The site on this target, an RNA-binding protein from Bacteroidota (possibly just one domain of it), poses a problem of mixed chemistry. Its helices present methionine, leucine, isoleucine and proline right beside glutamate, lysine and arginine. A binder has to cover the greasy parts without stripping water from polar groups that it cannot pair with.

The target sequence is: MYKKKDDRKNESLELKDVIREMLQNYHIEEKFDHTRLLASWERLMGKPIASRTSKLFVKDNVLFVRLTSAPLKSEMNLNKAKVLDIFKKEFGEKVLKDIVFQ

The starting binder is a nanobody (VHH): QVQLQESGGGLVQAGGSLKLSCTASGLTSNIKAMGWFRQIARKKREFVASISVSDGSTNYLDSVKGRFIISRDDAKNTLYLQMNSLKPEDTAVYYCAASSTPLLPFLAFGYDYWGQGTQVTVSS

Here is the predicted structure of the unmutated complex.
């Protein structure tokens, strides 16, 4: 009595499971990258900027930064591209698409 | 205390060149970066160029890249800005600045010590 060709069914089911696991791990890696980015704020920006940062979070690959100093906010906005480039060099080109200074 | 003194400013015609100098004195061993900023009347100070003390890496304002060269003479504790192909929009008071915290050298906010400034005027 021959076993039917279960290899095709088993391969198909295993493929679906691998694809699902990859998607879950990708999501976890994205959250990990954002957590590392937020933890690096003071190191990358320095204490004078960090001490004037009242809120810091990432949403939809955009880093939102609330600054308590209007002159600092204005200067950061003038240099937004350079600030963004620091994070892209440190964490990769795809971690952030923009920074918003509020 | 670190003290910074600029020199070398003046009047020059468009297309001309100037070399600014900035002599640092005091506790210079704590300095991690130095830079040049400029201020046009009634506007905010604008980053021009910076140099890291540790590895000599440089940053420039995009509009001055290829025209301005920042350099440092460690033996003389002197910062230089060679300004070539000068344009009327380069007219400003130029300030030497130094930082004990080298991150974000393009922000005026990050610099602890400032010179009194030297006027550069570029006539058309």
């Amino acid at each position: 009595m021959y076993k039917k060709k279960d290899d095709r069914k088993n391969e198909s089911l295993e493929l679906k499971d691998v694809i699902r696991e990859m998607l879950q791990n990708y999501h976890i890696e994205e959250k990990f990258d954002h957590t590392r980015l937020l933890a690096s704020w003071e190191r990358l920006m320095g204490k004078p900027i960090a001490s004037r940062t009242s809120k810091l979070f990432v949403k939809d690959n955009v880093l939102f930064v609330r600054l308590t100093s209007a002159p600092l906010k204005s200067e950061m906005n003038l240099n937004k591209a350079k600030v963004l480039d620091i994070f892209k060099k440190e964490f990769g080109e795809k971690v952030l698409k923009d920074i918003v200074f509020q | 205390q670190v003290q910074l003194q600029e020199s070398g400013g003046g009047l020059v015609q468009a297309g001309g060149s100037l070399k600014l100098s900035c002599t640092a004195s005091g506790l210079t061993s704590n300095i991690k970066a130095m830079g040049w900023f400029r201020q046009i009347a009634r506007k905010k100070r604008e980053f021009v160029a910076s140099i890291s003390v540790s590895d000599g890496s440089t940053n420039y304002l995009d509009s001055v890249k290829g025209r301005f060269i920042i350099s440092r003479d460690d033996a003389k504790n002197t910062l230089y800005l060679q300004m070539n192909s000068l344009k009327p929009e380069d007219t400003a008071v130029y300030y030497c600045a130094a930082s004990s915290t080298p991150l974000l050298p393009f922000l005026a906010f990050g610099y602890d010590y400032w010179g009194q400034g030297t006027q550069v005027t570029v006539s058309s």

Every complex described here is a computed model, and every outcome is a prediction drawn from those models, not a measurement. Residues are numbered sequentially along each chain, not by an antibody scheme.

The starting nanobody, our first working design, engages mainly through its CDR3 loop. Its Leu103 lies against target Met45 and Gly46, Leu104 against Met45 and Ile86, and Phe106 across Asn79, Lys82, Val83 and Ile86. Further along the loop, Leu107 meets target Glu75, Met76 and Asn79, while Phe109 sits among Pro48, Ile49, Arg52 and Leu72. The backbones of binder Ala108 and Phe109 hydrogen-bond to target Glu75, and framework Lys44 bonds to target Ser74. All the mutations below fall in CDR3.

## Variant 1: positions 103 and 106

With Leu103→Met and Phe106→Val, the nanobody underperforms the working design in silico by a wide margin. The model cannot place it reliably, so there are no new contacts to read. Valine is probably too short to span the helical surface that Phe106 covers, though this pair cannot separate the two mutations.

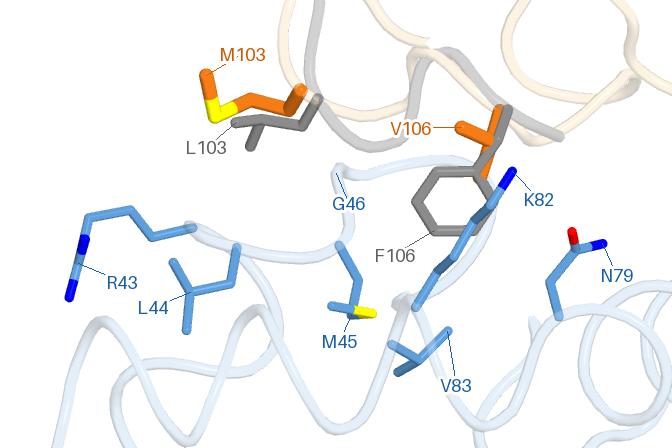
Leu103→Met and Phe106→Val laid onto the earlier pose, with old side chains in gray, new ones in orange, and target residues including Met45, Gly46, Asn79 and Lys82 in blue. Each close-up shows one of several predicted models, with close polar atoms joined by dashes; the discussion ignores those that don't recur across predictions.

## Variant 2: positions 106 and 109

Phe106→Trp together with Phe109→Ile underperforms in silico. The pose moves, leaving the tryptophan only grazing target Glu75 and Asn79, while the isoleucine keeps just Arg52 from its old surroundings. Contacts with target Met45, Met76 and Ser74 also go. Both replacements are hydrophobic, which suggests that shape matters as well as greasiness.

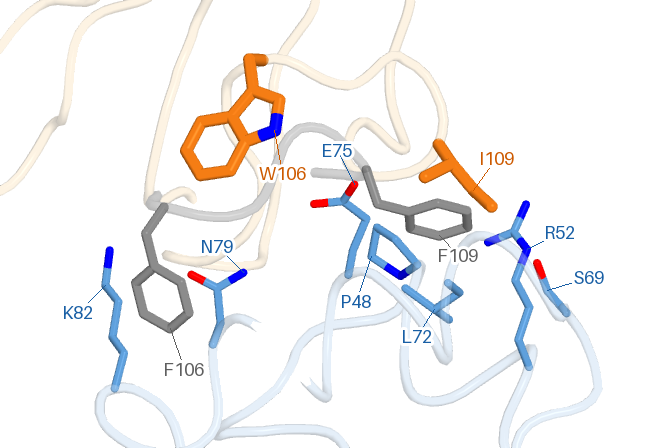
Phe106→Trp and Phe109→Ile, with target residues including Arg52, Leu72, Glu75 and Asn79.

## Variant 3: position 108

Ala108→Val alone underperforms badly in silico. The alanine binds target Glu75 through its backbone, and with valine no dependable pose emerges. A branched side chain might disturb this arrangement of the loop, but the contacts offer no direct explanation.

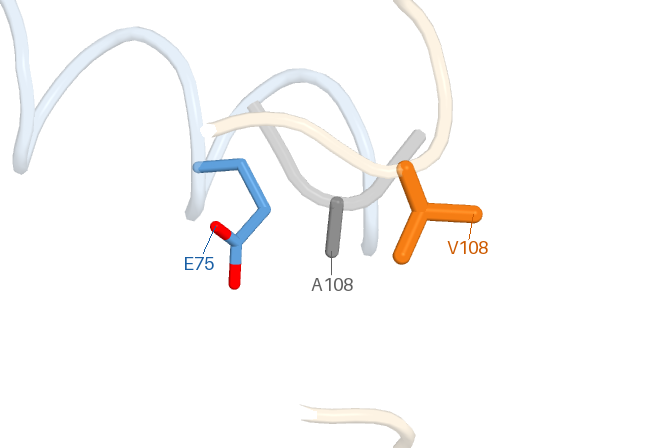
Ala108→Val beside target Glu75.

## Variant 4: position 108

Ala108→Ile also underperforms in silico, though less severely. The backbone bond to target Glu75 survives, and binder Leu103, Phe109 and Asp112 pick up contacts with Ile86, Pro71 and Pro48, respectively. However, binder Phe106 lets go of Val83 and Ile86, and the framework bond to Ser74 breaks. Those losses may outweigh the gains. Since isoleucine is larger than valine, bulk alone cannot explain the previous result.

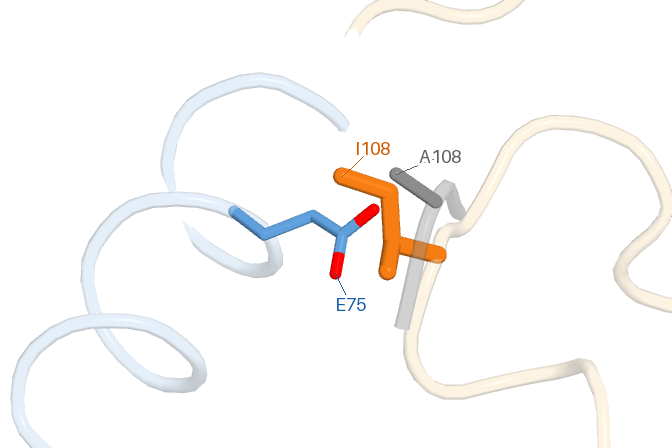
Ala108→Ile beside target Glu75.

## Variant 5: position 109

The Phe109→Lys variant heavily underperforms in silico and has no well-defined pose. The ring it removes lies against target Pro48, Ile49, Leu72 and Arg52. Lysine probably covers that surface poorly, and it would bring a positive charge close to the arginine.

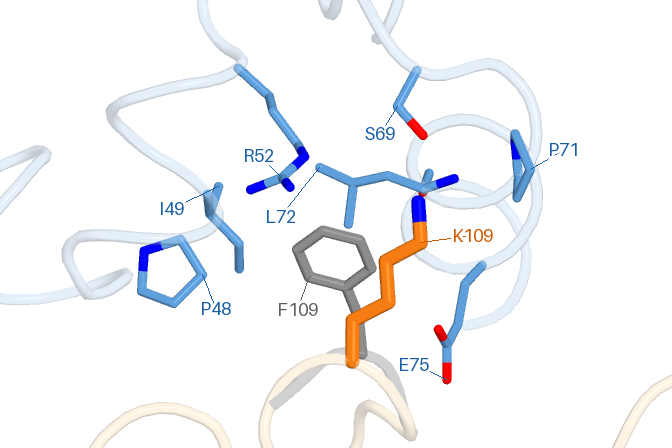
Phe109→Lys overlaid on the earlier pose, near target Pro48, Ile49, Arg52 and Leu72.

## Variant 6: position 106

Phe106→Gln leaves the nanobody underperforming by a large margin in silico. In principle an amide could pair with target Asn79 or Lys82, but the model finds no convincing placement. In this version of the loop, the ring's contact with Val83 and Ile86 seems hard to replace.

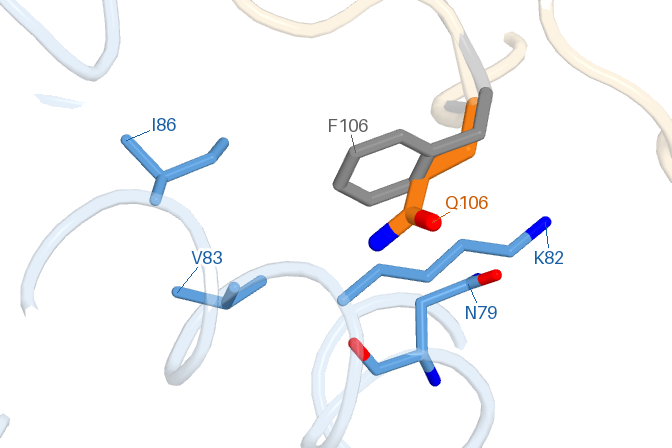
Phe106→Gln superimposed on the earlier pose, with target Asn79, Lys82, Val83 and Ile86.

## Variant 7: positions 104 and 106

Combining Leu104→Phe with Phe106→Tyr gives a variant that strongly underperforms in silico. Its position on the target is uncertain. A ring may fit poorly where the leucine meets target Met45 and Ile86, or the added hydroxyl may lack a partner, and either could be responsible.

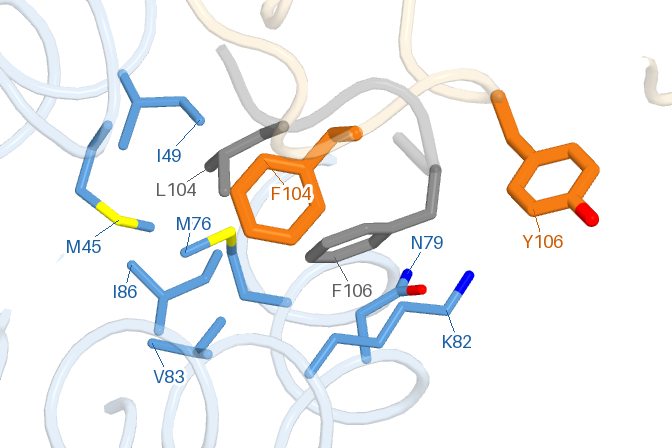
Leu104→Phe and Phe106→Tyr, with target residues including Met45, Asn79, Val83 and Ile86.

## Variant 8: position 106

On its own, Phe106→Val greatly underperforms in silico, again without a reliable pose. This mutation is therefore enough to produce a setback like that of variant 1, and the effect of the methionine there remains unknown. Valine keeps the hydrophobic character but presumably lacks the ring's reach.

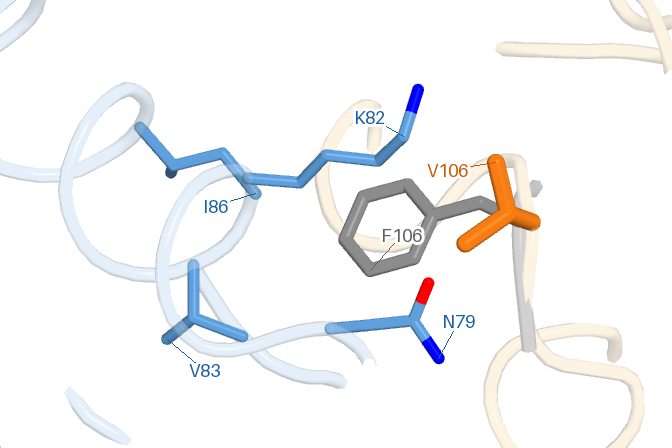
Phe106→Val facing target Asn79, Lys82, Val83 and Ile86.

## Variant 9: position 106

In silico, Phe106→Ser underperforms by a long way. Serine offers almost none of the ring's surface, and the model cannot settle on a complex. With the rest of the starting loop unchanged, neither a smaller hydrophobic residue nor these polar ones can stand in for Phe106.

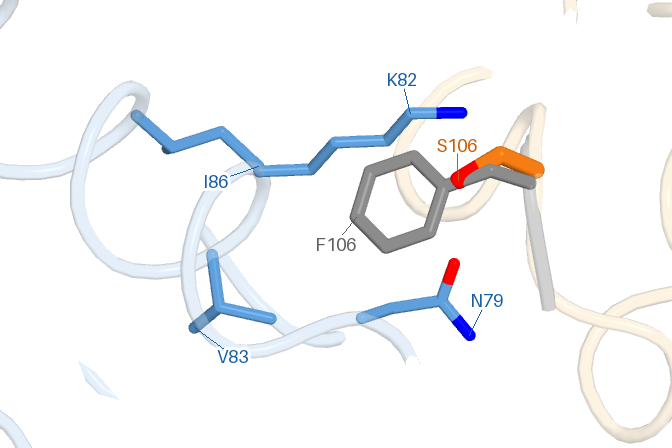
Phe106→Ser laid onto the earlier pose, with target Asn79, Lys82, Val83 and Ile86.

## Variant 10: positions 103 and 106

Leu103→Asn with Phe106→Leu outperforms the working design in silico, and both mutations are carried forward. Where Leu103 simply rests on target Met45 and Gly46, Asn103 hydrogen-bonds to the backbone of Leu44 and touches Ile86. Leu106 makes no persistent contact.

The nanobody also repositions. Its Thr101 reaches target Gly46 and its Phe109 reaches Pro71, while the Lys44–Ser74, Leu107–Met76 and Ala108–Glu75 contacts between binder and target are lost. A plausible reading is that the new hydrogen bond supports a pose that no longer needs a ring at 106, although neither mutation is tested alone.

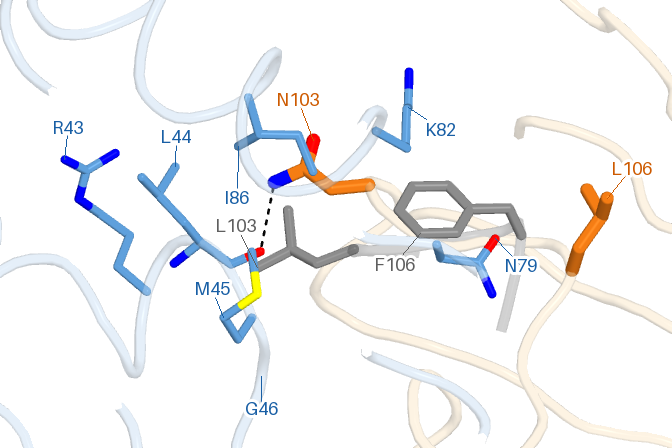
Leu103→Asn and Phe106→Leu, with target residues including Leu44, Met45, Lys82 and Ile86.

## Variant 11: positions 101 and 108

Adding Thr101→Asn and Ala108→Val yields a variant that outperforms in silico and becomes the working design. Asn101 keeps the contact with target Gly46 and adds a hydrogen bond to the backbone of Arg43. The backbones of binder Val108 and Phe109 now bond to Glu75, so the loop appears to be held at both ends of its contact stretch.

The credit cannot be divided between the mutations. Still, the valine that is so costly in variant 3 is accommodated here, a sign that its effect depends on the surrounding loop.

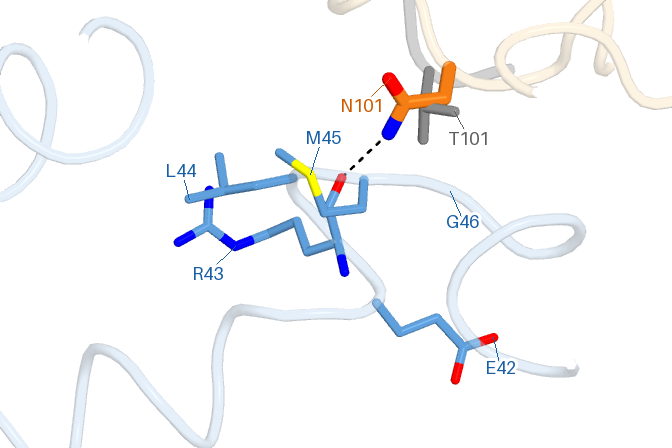
Thr101→Asn beside the target stretch from Glu42 to Gly46.

## Variant 12: position 109

Phe109→Asn sharply underperforms the new working design in silico. The asparagine retains the backbone bond to target Glu75, adds a side-chain bond to it, and touches Ile49 and Leu72. It gives up the ring's contacts with Arg52 and Pro71, however. An extra hydrogen bond apparently does not repay that lost packing.

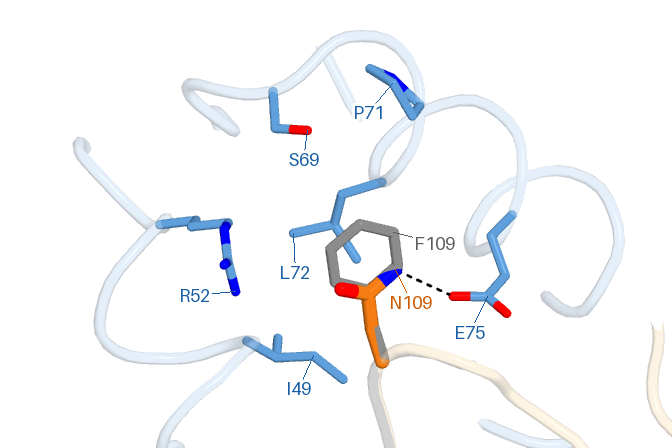
Phe109→Asn among target residues including Ile49, Arg52, Pro71, Leu72 and Glu75.

## Variant 13: position 104

With Leu104→Gln, the design severely underperforms in silico and cannot be placed with confidence. The leucine lies against target Met45 and Ile86. An amide there would probably shed water without finding a good hydrogen-bonding partner in either side chain.

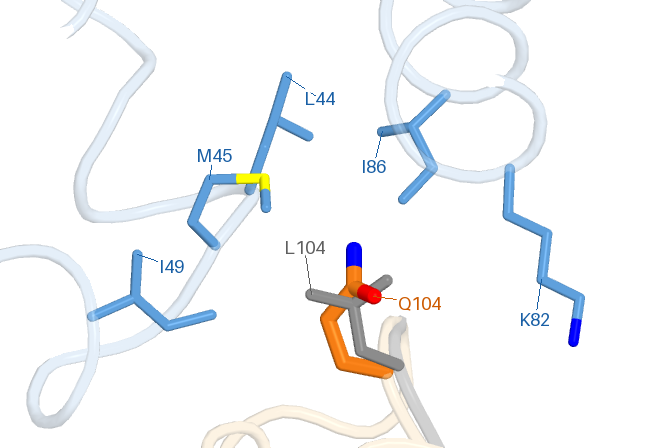
Leu104→Gln near target Met45, Ile49 and Ile86.

## Variant 14: positions 101 and 112

The pair Asn101→Tyr and Asp112→Ile underperforms by a wide margin in silico. It removes both the amide that bonds to the backbone of target Arg43 and the aspartate that rests on Pro48. Tyrosine may be too large to sit so near the target's main chain, but with two mutations and no trustworthy pose, the cause stays open.

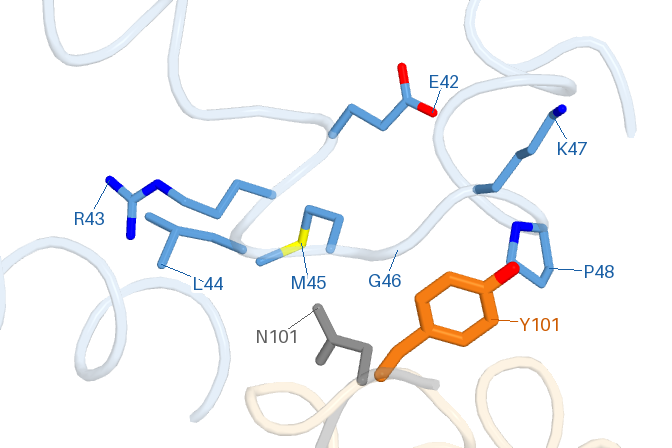
Asn101→Tyr beside the target stretch from Glu42 to Pro48.

## Variant 15: position 106

Leu106→Thr outperforms in silico and is kept in the working design. The leucine has no lasting partner, whereas threonine hydrogen-bonds to target Lys82, which likely explains the gain. Small or polar residues fare poorly here in variants 6, 8 and 9, but there they replace a well-packed phenylalanine in the original pose. In the repositioned loop there seems to be little packing left to lose.

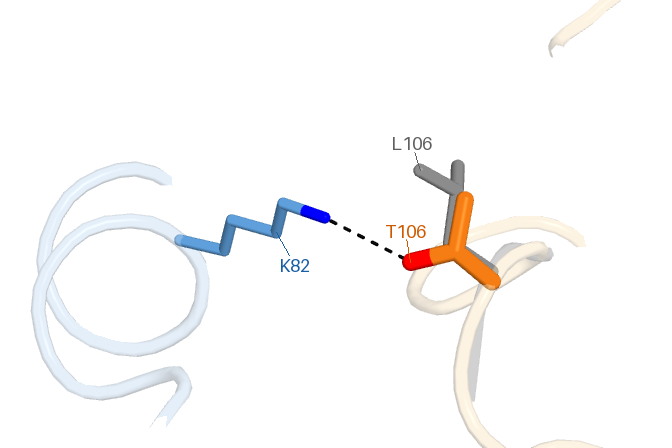
Leu106→Thr beside target Lys82.

## Variant 16: positions 101 and 108

Together, Asn101→Ser and Val108→Glu underperform heavily in silico. In the working design, Asn101 now bonds to the backbones of target Arg43 and Leu44, which the shorter serine only brushes. Glu108 preserves the backbone bond to target Glu75 but puts its own negative charge nearby. Lost hydrogen bonds and charge repulsion could both contribute.

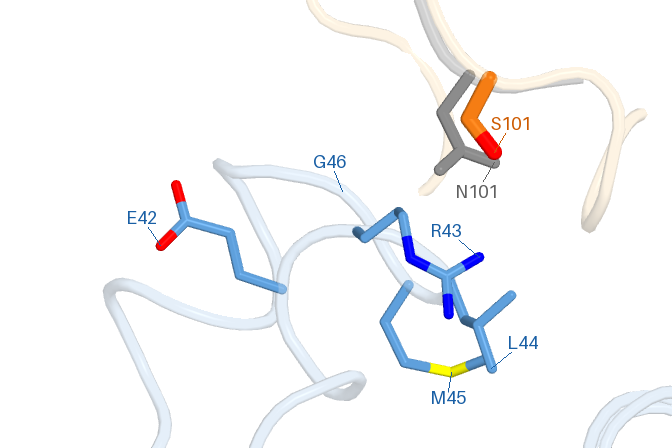
Asn101→Ser with target residues including Arg43, Leu44 and Gly46.

## Variant 17: positions 107 and 109

The variant carrying Leu107→Arg and Phe109→Tyr greatly underperforms in silico. Arginine keeps the contacts with target Glu75 and Asn79 and even hydrogen-bonds to the latter. Tyrosine stays on Arg52 and Leu72, but trades Pro71 for Ile49 and loses its backbone bond to Glu75. Elsewhere, binder Leu104 leaves Met45, Thr106 leaves Lys82, and Val108 loses its bond to Glu75. The local gain seems to come at the cost of unseating much of the loop.

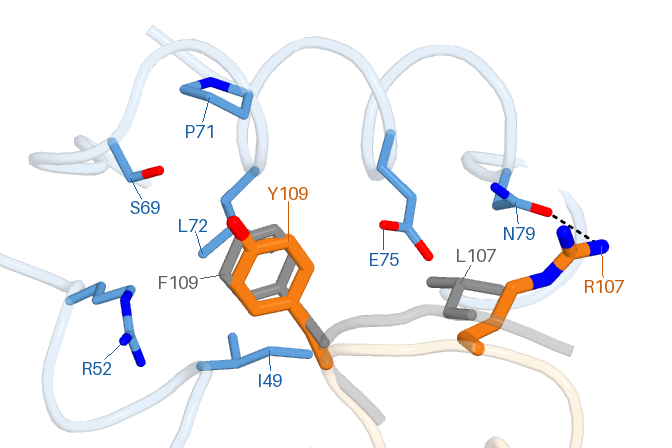
Leu107→Arg and Phe109→Tyr, with target residues including Arg52, Pro71, Glu75 and Asn79.

## Variant 18: positions 104 and 111

Leu104→Arg with Tyr111→Arg strongly underperforms in silico, and no clear pose results. Tyr111 only skims target Pro48, whereas Leu104 is seated on Met45 and Ile86. Placing a charge on that nonpolar patch is the likelier cause, in line with variant 13, though the mutation at 111 may add to it.

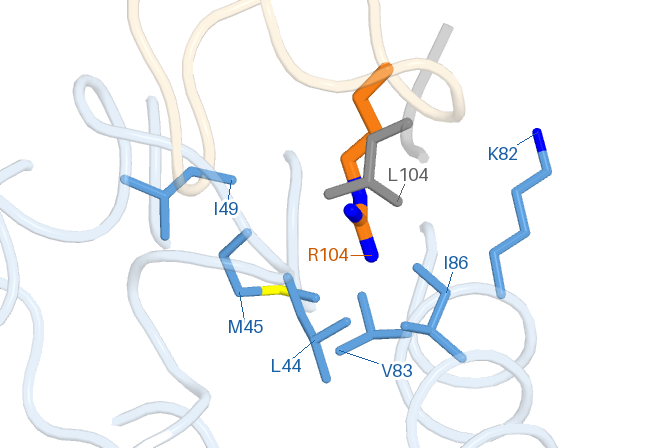
Leu104→Arg overlaid on the earlier pose, near target Met45, Ile49, Lys82 and Ile86.

## What the target wants

The best design overall is variant 15, which carries Thr101→Asn, Leu103→Asn, Phe106→Thr and Ala108→Val relative to the start. It far outperforms the starting nanobody in silico, and its interface is predicted with confidence.

Its sequence is: QVQLQESGGGLVQAGGSLKLSCTASGLTSNIKAMGWFRQIARKKREFVASISVSDGSTNYLDSVKGRFIISRDDAKNTLYLQMNSLKPEDTAVYYCAASSNPNLPTLVFGYDYWGQGTQVTVSS

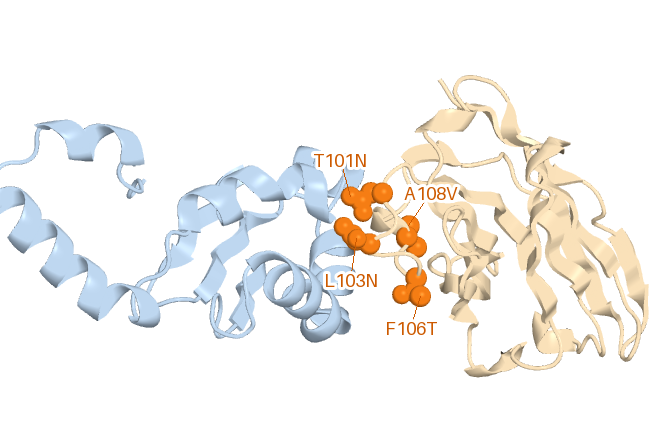
The whole final complex, with the target in pale blue, the binder in pale orange, and the side chains that differ from the start as orange spheres.

The predictions favor a CDR3 that combines hydrophobic anchors with short polar side chains. The best-supported anchors are binder Leu104, on target Met45 and Ile86, and binder Phe109, on Arg52, Pro71 and Leu72. Binder Leu107 adds packing against Glu75 and Asn79, and Asp112 against Pro48, although neither is tested alone.

For polar contacts, the models favor asparagines at binder positions 101 and 103, which reach the target backbone at Arg43 and Leu44. In that setting they also favor threonine at 106, paired with target Lys82. The binder backbone at 108 and 109 is best kept within bonding distance of target Glu75, with an uncharged residue such as valine at 108.

The predictions argue against polar or charged replacements at 104 and 109. Less directly, they also argue against an acid at 108, serine or tyrosine at 101, and any new hydrogen bond that costs established packing. The preferences at 106 and 108 are conditional: a small residue at 106 or valine at 108 fares poorly when introduced alone into the starting loop, so each needs to be judged together with its neighbors.